User: An arginine on one of the target's helices meets both chains of this antibody Fv, pairing with a glutamate while a tryptophan and an isoleucine rest against it. The target is an ImpA N-terminal domain-containing protein from Enterobacteriaceae.

Target sequence: MSYTTERHLKTGNDPRSMPDYSSLREELAKLTHPARPDVNWGNVEKLALNLFDINGVELQTAAWYTLARAQQAGIQGFNEGMAILDALIRYQWSAMWPASAHARIEILSSLSKRLQQLFRTLSLHRADLLNSCA

Starting Fv: VH: QVQLVQSGAEVKKPGSSVKVSCKASGYTFDRGIYHWVRQAPGQGLEWMGEIWPILHSIDYNQRFKGRVTITADESTSTAYMELSSLRSEDTAVYYCARSTYEDGPALDIWGQGTLVTVSS VL: DIVMTQTPLSLSVTPGQPASISCRSSQSVVNSNGKSKLHWYLQKPGQSPQLLIYEASNRESGVPDRFSGSGSGTDFTLKISRVEAEDVGVYYCMQSFFIPATFGQGTKLEIK

The two are predicted to dock like this:
Amino acid sequence: MSYTTERHLKTGNDPRSMPDYSSLREELAKLTHPARPDVNWGNVEKLALNLFDINGVELQTAAWYTLARAQQAGIQGFNEGMAILDALIRYQWSAMWPASAHARIEILSSLSKRLQQLFRTLSLHRADLLNSCA
Amino acid sequence: QVQLVQSGAEVKKPGSSVKVSCKASGYTFDRGIYHWVRQAPGQGLEWMGEIWPILHSIDYNQRFKGRVTITADESTSTAYMELSSLRSEDTAVYYCARSTYEDGPALDIWGQGTLVTVSS
Amino acid sequence: DIVMTQTPLSLSVTPGQPASISCRSSQSVVNSNGKSKLHWYLQKPGQSPQLLIYEASNRESGVPDRFSGSGSGTDFTLKISRVEAEDVGVYYCMQSFFIPATFGQGTKLEIK
């Protein structure tokens, strides 16, 4: 798609009243399950893409999309998710949901911590990950 | 044995802040989602917000509009709720509660409650 | 916000008799898999709330089988087949599908 130079990313509003957002939260809640059923990261990705289509891109869903892509495809998936986050931050920072800078920092910090755990367990090159995030 | 133990009762003046702690034990802390629910005297239950330590994610009830801050310290297995700009209407018992995937987002474990009294 | 409406707000029941509490949500709280994110709690006098029923019809571990839940969509019912003295307290329904989570007003159950 040729949206990066000629069109703005469609920003989304608060997704918390949307059923697909609730379904994303339910899938991610499997991380708390004692029997540890595998999170269907493909389903997380699918629900996130549907929210982008219906609601637009907002920071929380974009962060979960990035996590799902990284879980499925490692560094390559991470870079795909980061491209969306970069576009959102560069072009939509003043308008994006959530409006609070504190809330935005919490979302990004949460993503960073989860990605650090993921790449530690995948035996990926830690220096390569840090350079990509910088 | 899984339990949530909250900090003790507090008496506060209007305009001040209160921070209530909720220590989890008998369970891996980041396998829970921790909620705060309050109950004014003789009244029902009001959900204030939640924190997901496993995701480092927080959601608030917009009714409290920036007066509530929920945090967690994974090293001590403790969730916190701070309510600022206290008013007499904030006098209530404040509960922490846990949910997991197994029981849906139902609140399966509750703390003993913390009475916060706001009086001039 | 999703409004949860309980009826009745108060019950007085002879021991051994059944009781029924209704909970109605202002919107459907059913997820894409057909699971109702509707839960029931009992708060006994002087105690914290305790979970009785999750996802409309599943009893929490340790809850007597005289408690049952039913319903889907927007209309839910908690039934107690034979009320006992230990069942005294306030019953709350709660939806957890949408943010913020919201509770019903409560139904106080007393023994005649």

How should I read the comparisons?

Model: Every structure and binding outcome is a prediction from modelling, not a measurement. Each trial is compared with the baseline, the best design so far. Numbering runs sequentially along each chain, with no antibody scheme, making that arginine target Arg25.

User: What does light-chain p.Phe97Trp do? In CDR-L3, Phe97 lies against target Pro19 and Ser22, with a backbone hydrogen bond to Ser22.

Model: Predicted binding is improved, and Trp97 joins the baseline. It keeps the hydrogen bond and now covers target Ser22, Ser23 and Glu26, leaving Pro19. The larger ring probably helps by reaching farther along the helix.

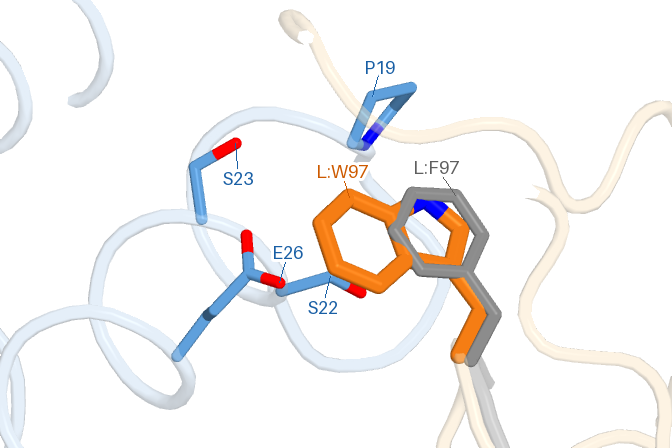
Light-chain p.Phe97Trp, with the old side chain gray, the new one orange, and target Pro19, Ser22, Ser23 and Glu26 blue. Each close-up shows one of several predicted models, with close polar atoms joined by dashes; the text goes by what most predictions agree on, which may be fewer bonds.

User: Next door, light-chain Phe98 touches target Ser17, Met18 and Pro19. How does p.Phe98Ile fare?

Model: It is predicted to bind worse, so Phe98 stays. Isoleucine reaches only Ser17, and light-chain Trp97 trades target Glu26 for Pro19. A branched side chain seems to cover this stretch less well than a flat ring.

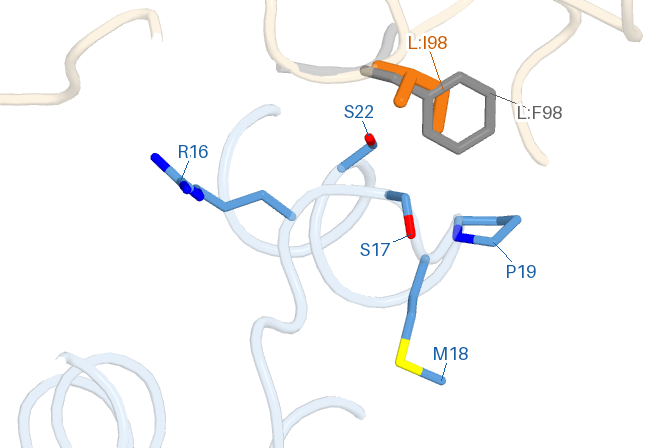
Light-chain p.Phe98Ile beside target Ser17, Met18 and Pro19.

User: And light-chain p.Phe98Val, replacing the same ring over target Ser17 to Pro19?

Model: Predicted binding is greatly reduced, and the baseline stands. Valine also touches only Ser17, while light-chain Trp97 loses target Glu26. Being smaller than isoleucine, valine may leave more space unfilled.

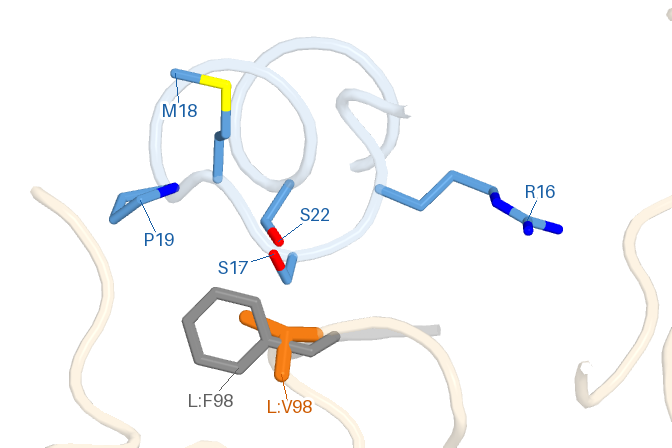
Light-chain p.Phe98Val beside target Ser17, Met18 and Pro19.

User: In CDR-H3, heavy-chain Tyr101 rests on target Ala29, Lys30 and His33, and its backbone hydrogen-bonds to Thr32. What about p.Tyr101Gly?

Model: The design is predicted to bind better, and Gly101 is carried forward. Only the backbone bond remains. Heavy-chain Arg31 also loses contact with target Thr32, and heavy-chain Leu55 its hydrogen bond to target Ser110. These losses don't explain the gain, but glycine may let the loop settle with less crowding or strain.

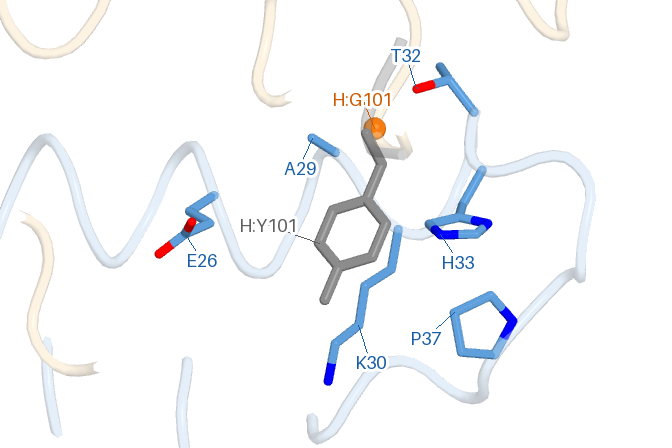
Heavy-chain p.Tyr101Gly near target Ala29, Lys30, Thr32 and His33.

User: Heavy-chain Thr28, in CDR-H1, makes no lasting contact with the target. What happens with p.Thr28Asn?

Model: Predicted binding is essentially unchanged, so Thr28 remains. Asparagine doesn't engage the target either, which probably explains the tolerance. Heavy-chain Arg31 gains a hydrogen bond to the backbone of target Leu31, with no evident benefit.

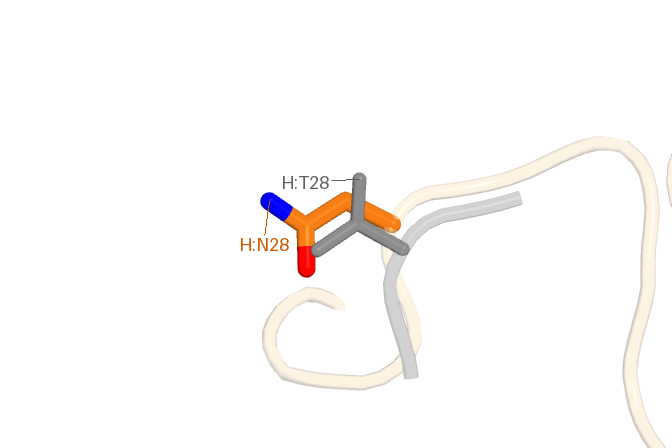
Heavy-chain p.Thr28Asn, with no target residue near enough to draw.

User: Take heavy-chain p.Ser57Thr / light-chain p.Ile99Leu. Ser57 in CDR-H2 only grazes target Gln60, Trp64 and Ser110, while Ile99 in CDR-L3 sits against target Arg16 and Arg25.

Model: Together they improve predicted binding, and both enter the baseline. Each keeps its predecessor's partners. Heavy-chain Arg31 gains the bond to target Leu31, and heavy-chain Leu55 reaches target Arg114. Leucine might fit the arginines' hydrocarbon stems better, but neither mutation can be credited alone.

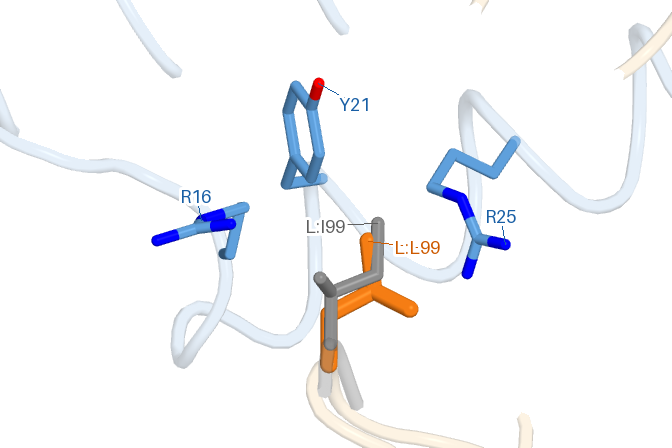
Light-chain p.Ile99Leu among target Arg16, Tyr21 and Arg25.

User: What of heavy-chain p.Tyr27Trp/p.Ile58Pro? In this baseline Tyr27 has no stable target partner, and Ile58 just brushes target Glu106.

Model: The pair leaves predicted binding about the same and is not kept. Trp27 stays unengaged, while Pro58 settles against Glu106. Heavy-chain Tyr60 hydrogen-bonds to that glutamate, and heavy-chain Asp59 forms a salt bridge with target Arg16. The cost of stripping water from these polar groups may offset their pairing.

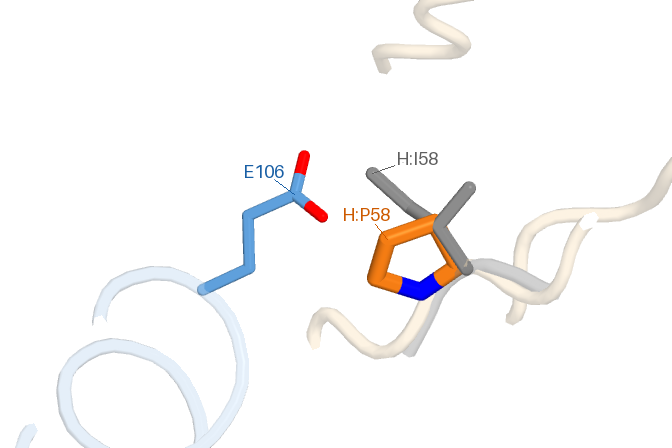
Heavy-chain p.Ile58Pro next to target Glu106.

User: How about heavy-chain p.Leu55Ile/p.Glu102Asp? Leu55 in CDR-H2 contacts target Leu28, Leu31 and Arg114, and Glu102 in CDR-H3 contacts target His33 and Pro34.

Model: Predicted binding is reduced, so neither is adopted. Ile55 loses Leu31, and Asp102 loses Pro34. Branching nearer the backbone may fit the leucine patch poorly, and aspartate has a shorter reach. Either could be responsible.

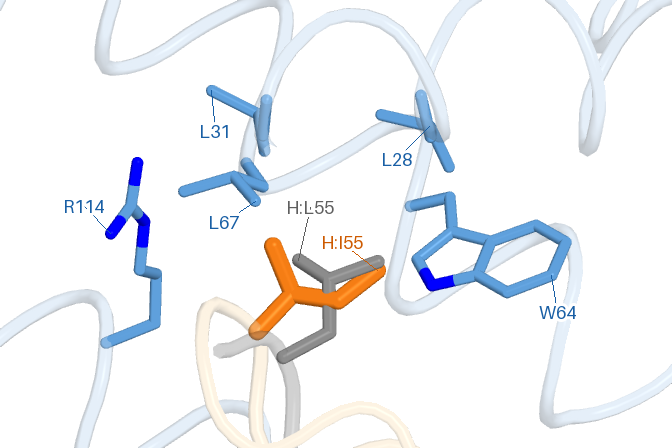
Heavy-chain p.Leu55Ile facing target Leu28, Leu31, Trp64, Leu67 and Arg114.

User: Light-chain p.Trp97Phe/p.Leu99Ile restores the starting residues. Trp97 currently covers target Ser22, Ser23 and Glu26, and Leu99 meets target Arg16 and Arg25. What follows?

Model: This version is predicted to bind far worse, and the baseline holds. Phe97 touches Pro19, Ser22 and Glu26 but misses Ser23. Ile99 keeps both arginines, and heavy-chain Asp59 gains a salt bridge to Arg16. The result agrees with the earlier advantage of tryptophan, though leucine's share remains unresolved.

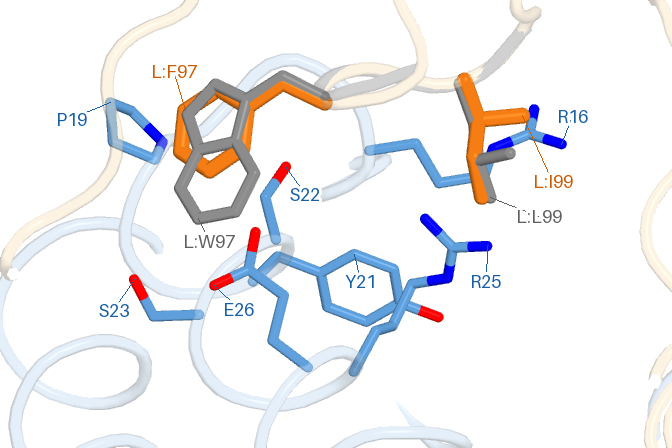
Light-chain p.Trp97Phe/p.Leu99Ile with target Arg16, Pro19, Ser22, Ser23, Arg25 and Glu26.

User: Light-chain Asn31, in CDR-L1, touches and hydrogen-bonds to target Glu26. What does p.Asn31Arg give?

Model: Reduced predicted binding, so Asn31 is retained. Arginine keeps the contact and forms a salt bridge with Glu26, which doesn't account for the decline. Light-chain Lys37 already pairs with that glutamate, so another long cation may add more repulsion and desolvation cost than attraction.

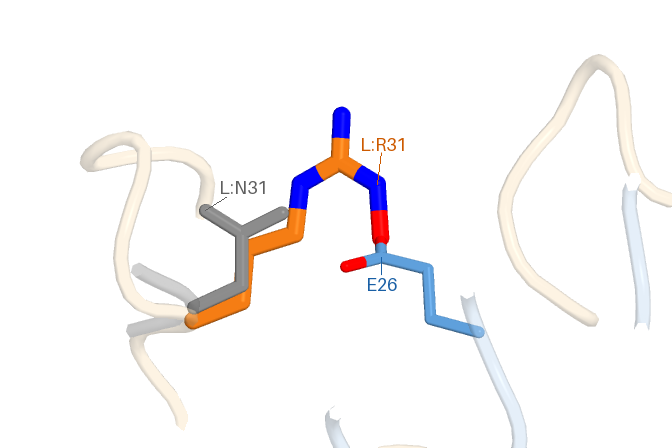
Light-chain p.Asn31Arg beside target Glu26.

User: Consider heavy-chain p.Ile33Leu / light-chain p.Phe98Trp. Ile33 in CDR-H1 leans on target Thr32, and Phe98 now lies over target Ser17 and Pro19.

Model: Predicted binding falls sharply, and both are dropped. Leu33 still meets Thr32, Trp98 adds target Met18, and heavy-chain Asp59 gains a salt bridge to target Arg25, so the contacts offer no clear cause. Either side chain may be the wrong shape, and the trial cannot separate them.

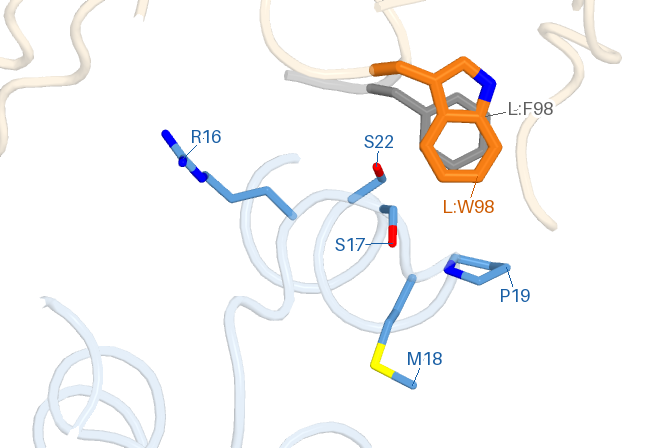
Light-chain p.Phe98Trp beside target Ser17, Met18 and Pro19.

User: And heavy-chain p.Gly101Thr / light-chain p.Leu99Asn? Gly101 bonds through its backbone to target Thr32, and Leu99 lies along target Arg16 and Arg25.

Model: The pair is predicted to bind much worse and is set aside. Thr101 touches target Ala29 but loses the backbone bond, while Asn99 merely skims Arg16. Heavy-chain Arg31 leaves target Arg36, though heavy-chain Asp59 pairs with Arg25. The lost bond and the lost nonpolar packing are both plausible causes.

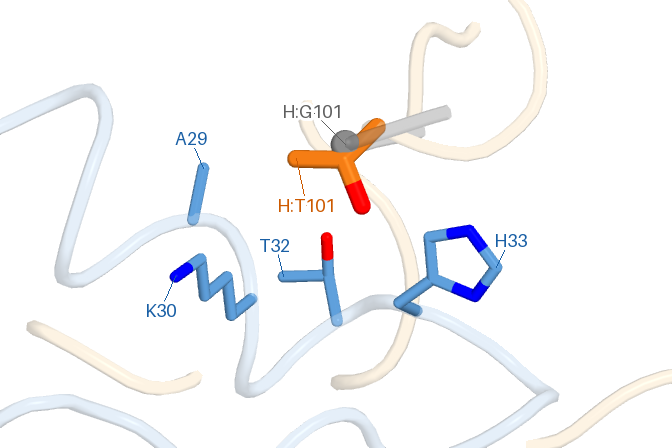
Heavy-chain p.Gly101Thr near target Ala29, Lys30, Thr32 and His33.

User: In CDR-H2, heavy-chain His56 contacts target Ser110, Lys113 and Arg114, with a backbone hydrogen bond to Ser110. How does p.His56Phe compare?

Model: There is no appreciable change in predicted binding, and His56 stays. Phenylalanine keeps the bond and the Ser110 and Lys113 contacts, exchanging Arg114 for target Gln117. Either flat ring appears to serve here.

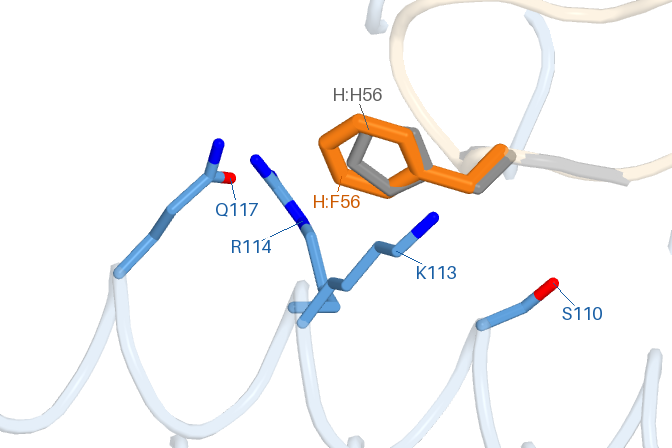
Heavy-chain p.His56Phe alongside target Ser110, Lys113, Arg114 and Gln117.

User: In the same loop, heavy-chain Ile54 touches target Leu31, and its backbone hydrogen-bonds to target Arg114. What about p.Ile54Thr?

Model: It is predicted to bind worse, leaving Ile54 in place. Threonine preserves both interactions, but heavy-chain Leu55 loses Arg114, and heavy-chain Arg31 moves its hydrogen bond from the backbone of target Leu31 to that of Pro34. A smaller, more polar side chain probably suits the nonpolar Leu31 less well.

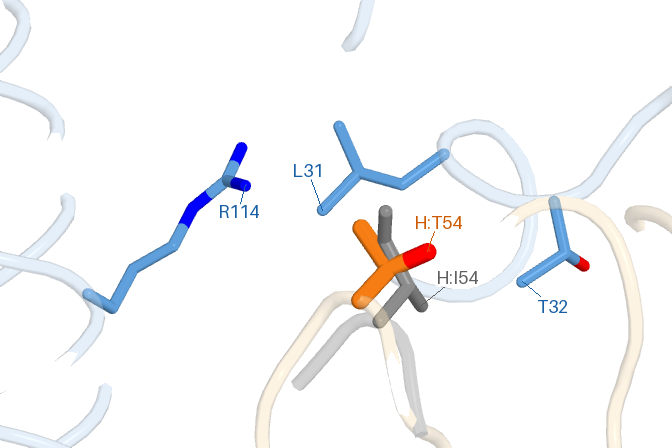
Heavy-chain p.Ile54Thr with target Leu31, Thr32 and Arg114.

User: What comes of heavy-chain p.Tyr27Pro/p.Gly101Leu? Tyr27 still lacks a regular partner, and Gly101 has its backbone bond to target Thr32.

Model: Predicted binding is strongly reduced, so the baseline is kept. Pro27 stays unengaged. Leu101 retains the bond and touches target Ala29, Lys30 and His33, as tyrosine does. Heavy-chain Glu102 loses His33, and heavy-chain Arg31 swaps its bond to target Leu31 for contact with Thr32. Bulk at 101 may crowd the loop, although proline could also distort CDR-H1.

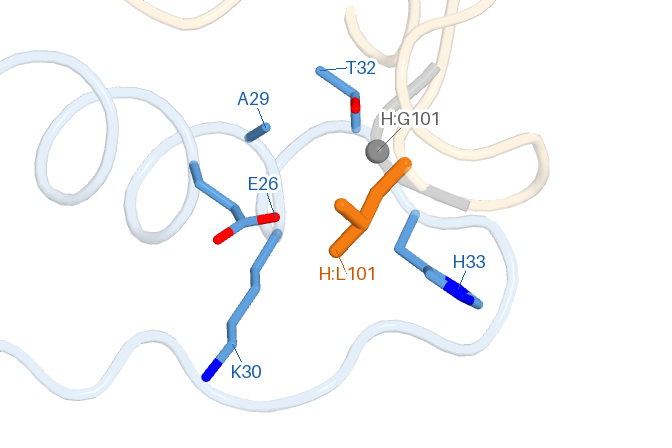
Heavy-chain p.Gly101Leu near target Ala29, Lys30, Thr32 and His33.

User: Which design is best overall?

Model: The one with heavy-chain p.Ser57Thr/p.Tyr101Gly and light-chain p.Phe97Trp/p.Ile99Leu, which is predicted to bind far better than the start and has a confidently modelled interface.

Final Fv: VH: QVQLVQSGAEVKKPGSSVKVSCKASGYTFDRGIYHWVRQAPGQGLEWMGEIWPILHTIDYNQRFKGRVTITADESTSTAYMELSSLRSEDTAVYYCARSTGEDGPALDIWGQGTLVTVSS VL: DIVMTQTPLSLSVTPGQPASISCRSSQSVVNSNGKSKLHWYLQKPGQSPQLLIYEASNRESGVPDRFSGSGSGTDFTLKISRVEAEDVGVYYCMQSWFLPATFGQGTKLEIK

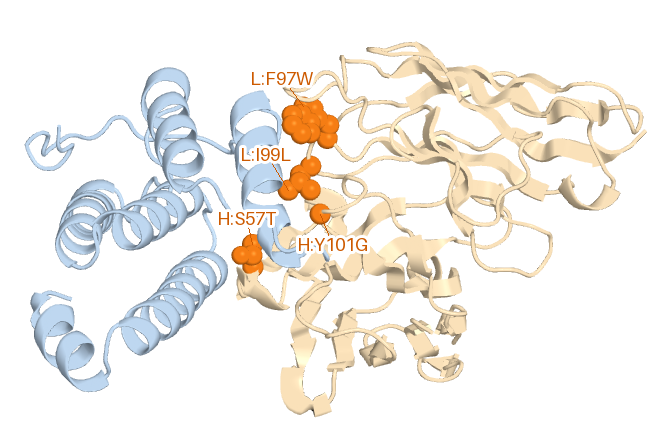
The whole final complex, with the target pale blue, the binder pale orange, and side chains that differ from the start as orange spheres.

User: So what does this target want from a binder?

Model: On the light chain, the predictions favor tryptophan at 97 along target Ser22, Ser23 and Glu26, and phenylalanine at 98 over target Ser17 and Pro19. Leucine at 99 appears to suit target Arg16 and Arg25, though that evidence comes only from paired mutations. At target Glu26, they favor neutral light-chain Asn31 beside the Lys37 salt bridge.

On the heavy chain, they favor nonpolar Ile54 and, less certainly, Leu55 at the patch formed by target Leu28 and Leu31. Position 56 takes histidine or phenylalanine, and 101 does best as glycine, offering only its backbone to target Thr32. Heavy-chain Glu50 and Trp52 engage target Arg25 in both the starting and final models, but no trial tests them.

The predictions argue against small branched residues at light-chain 98, arginine at light-chain 31, threonine at heavy-chain 54 and bulk at heavy-chain 101. Overall they seem to favor fit over added contacts, since a new salt bridge can accompany worse predicted binding and removing a large side chain can improve it.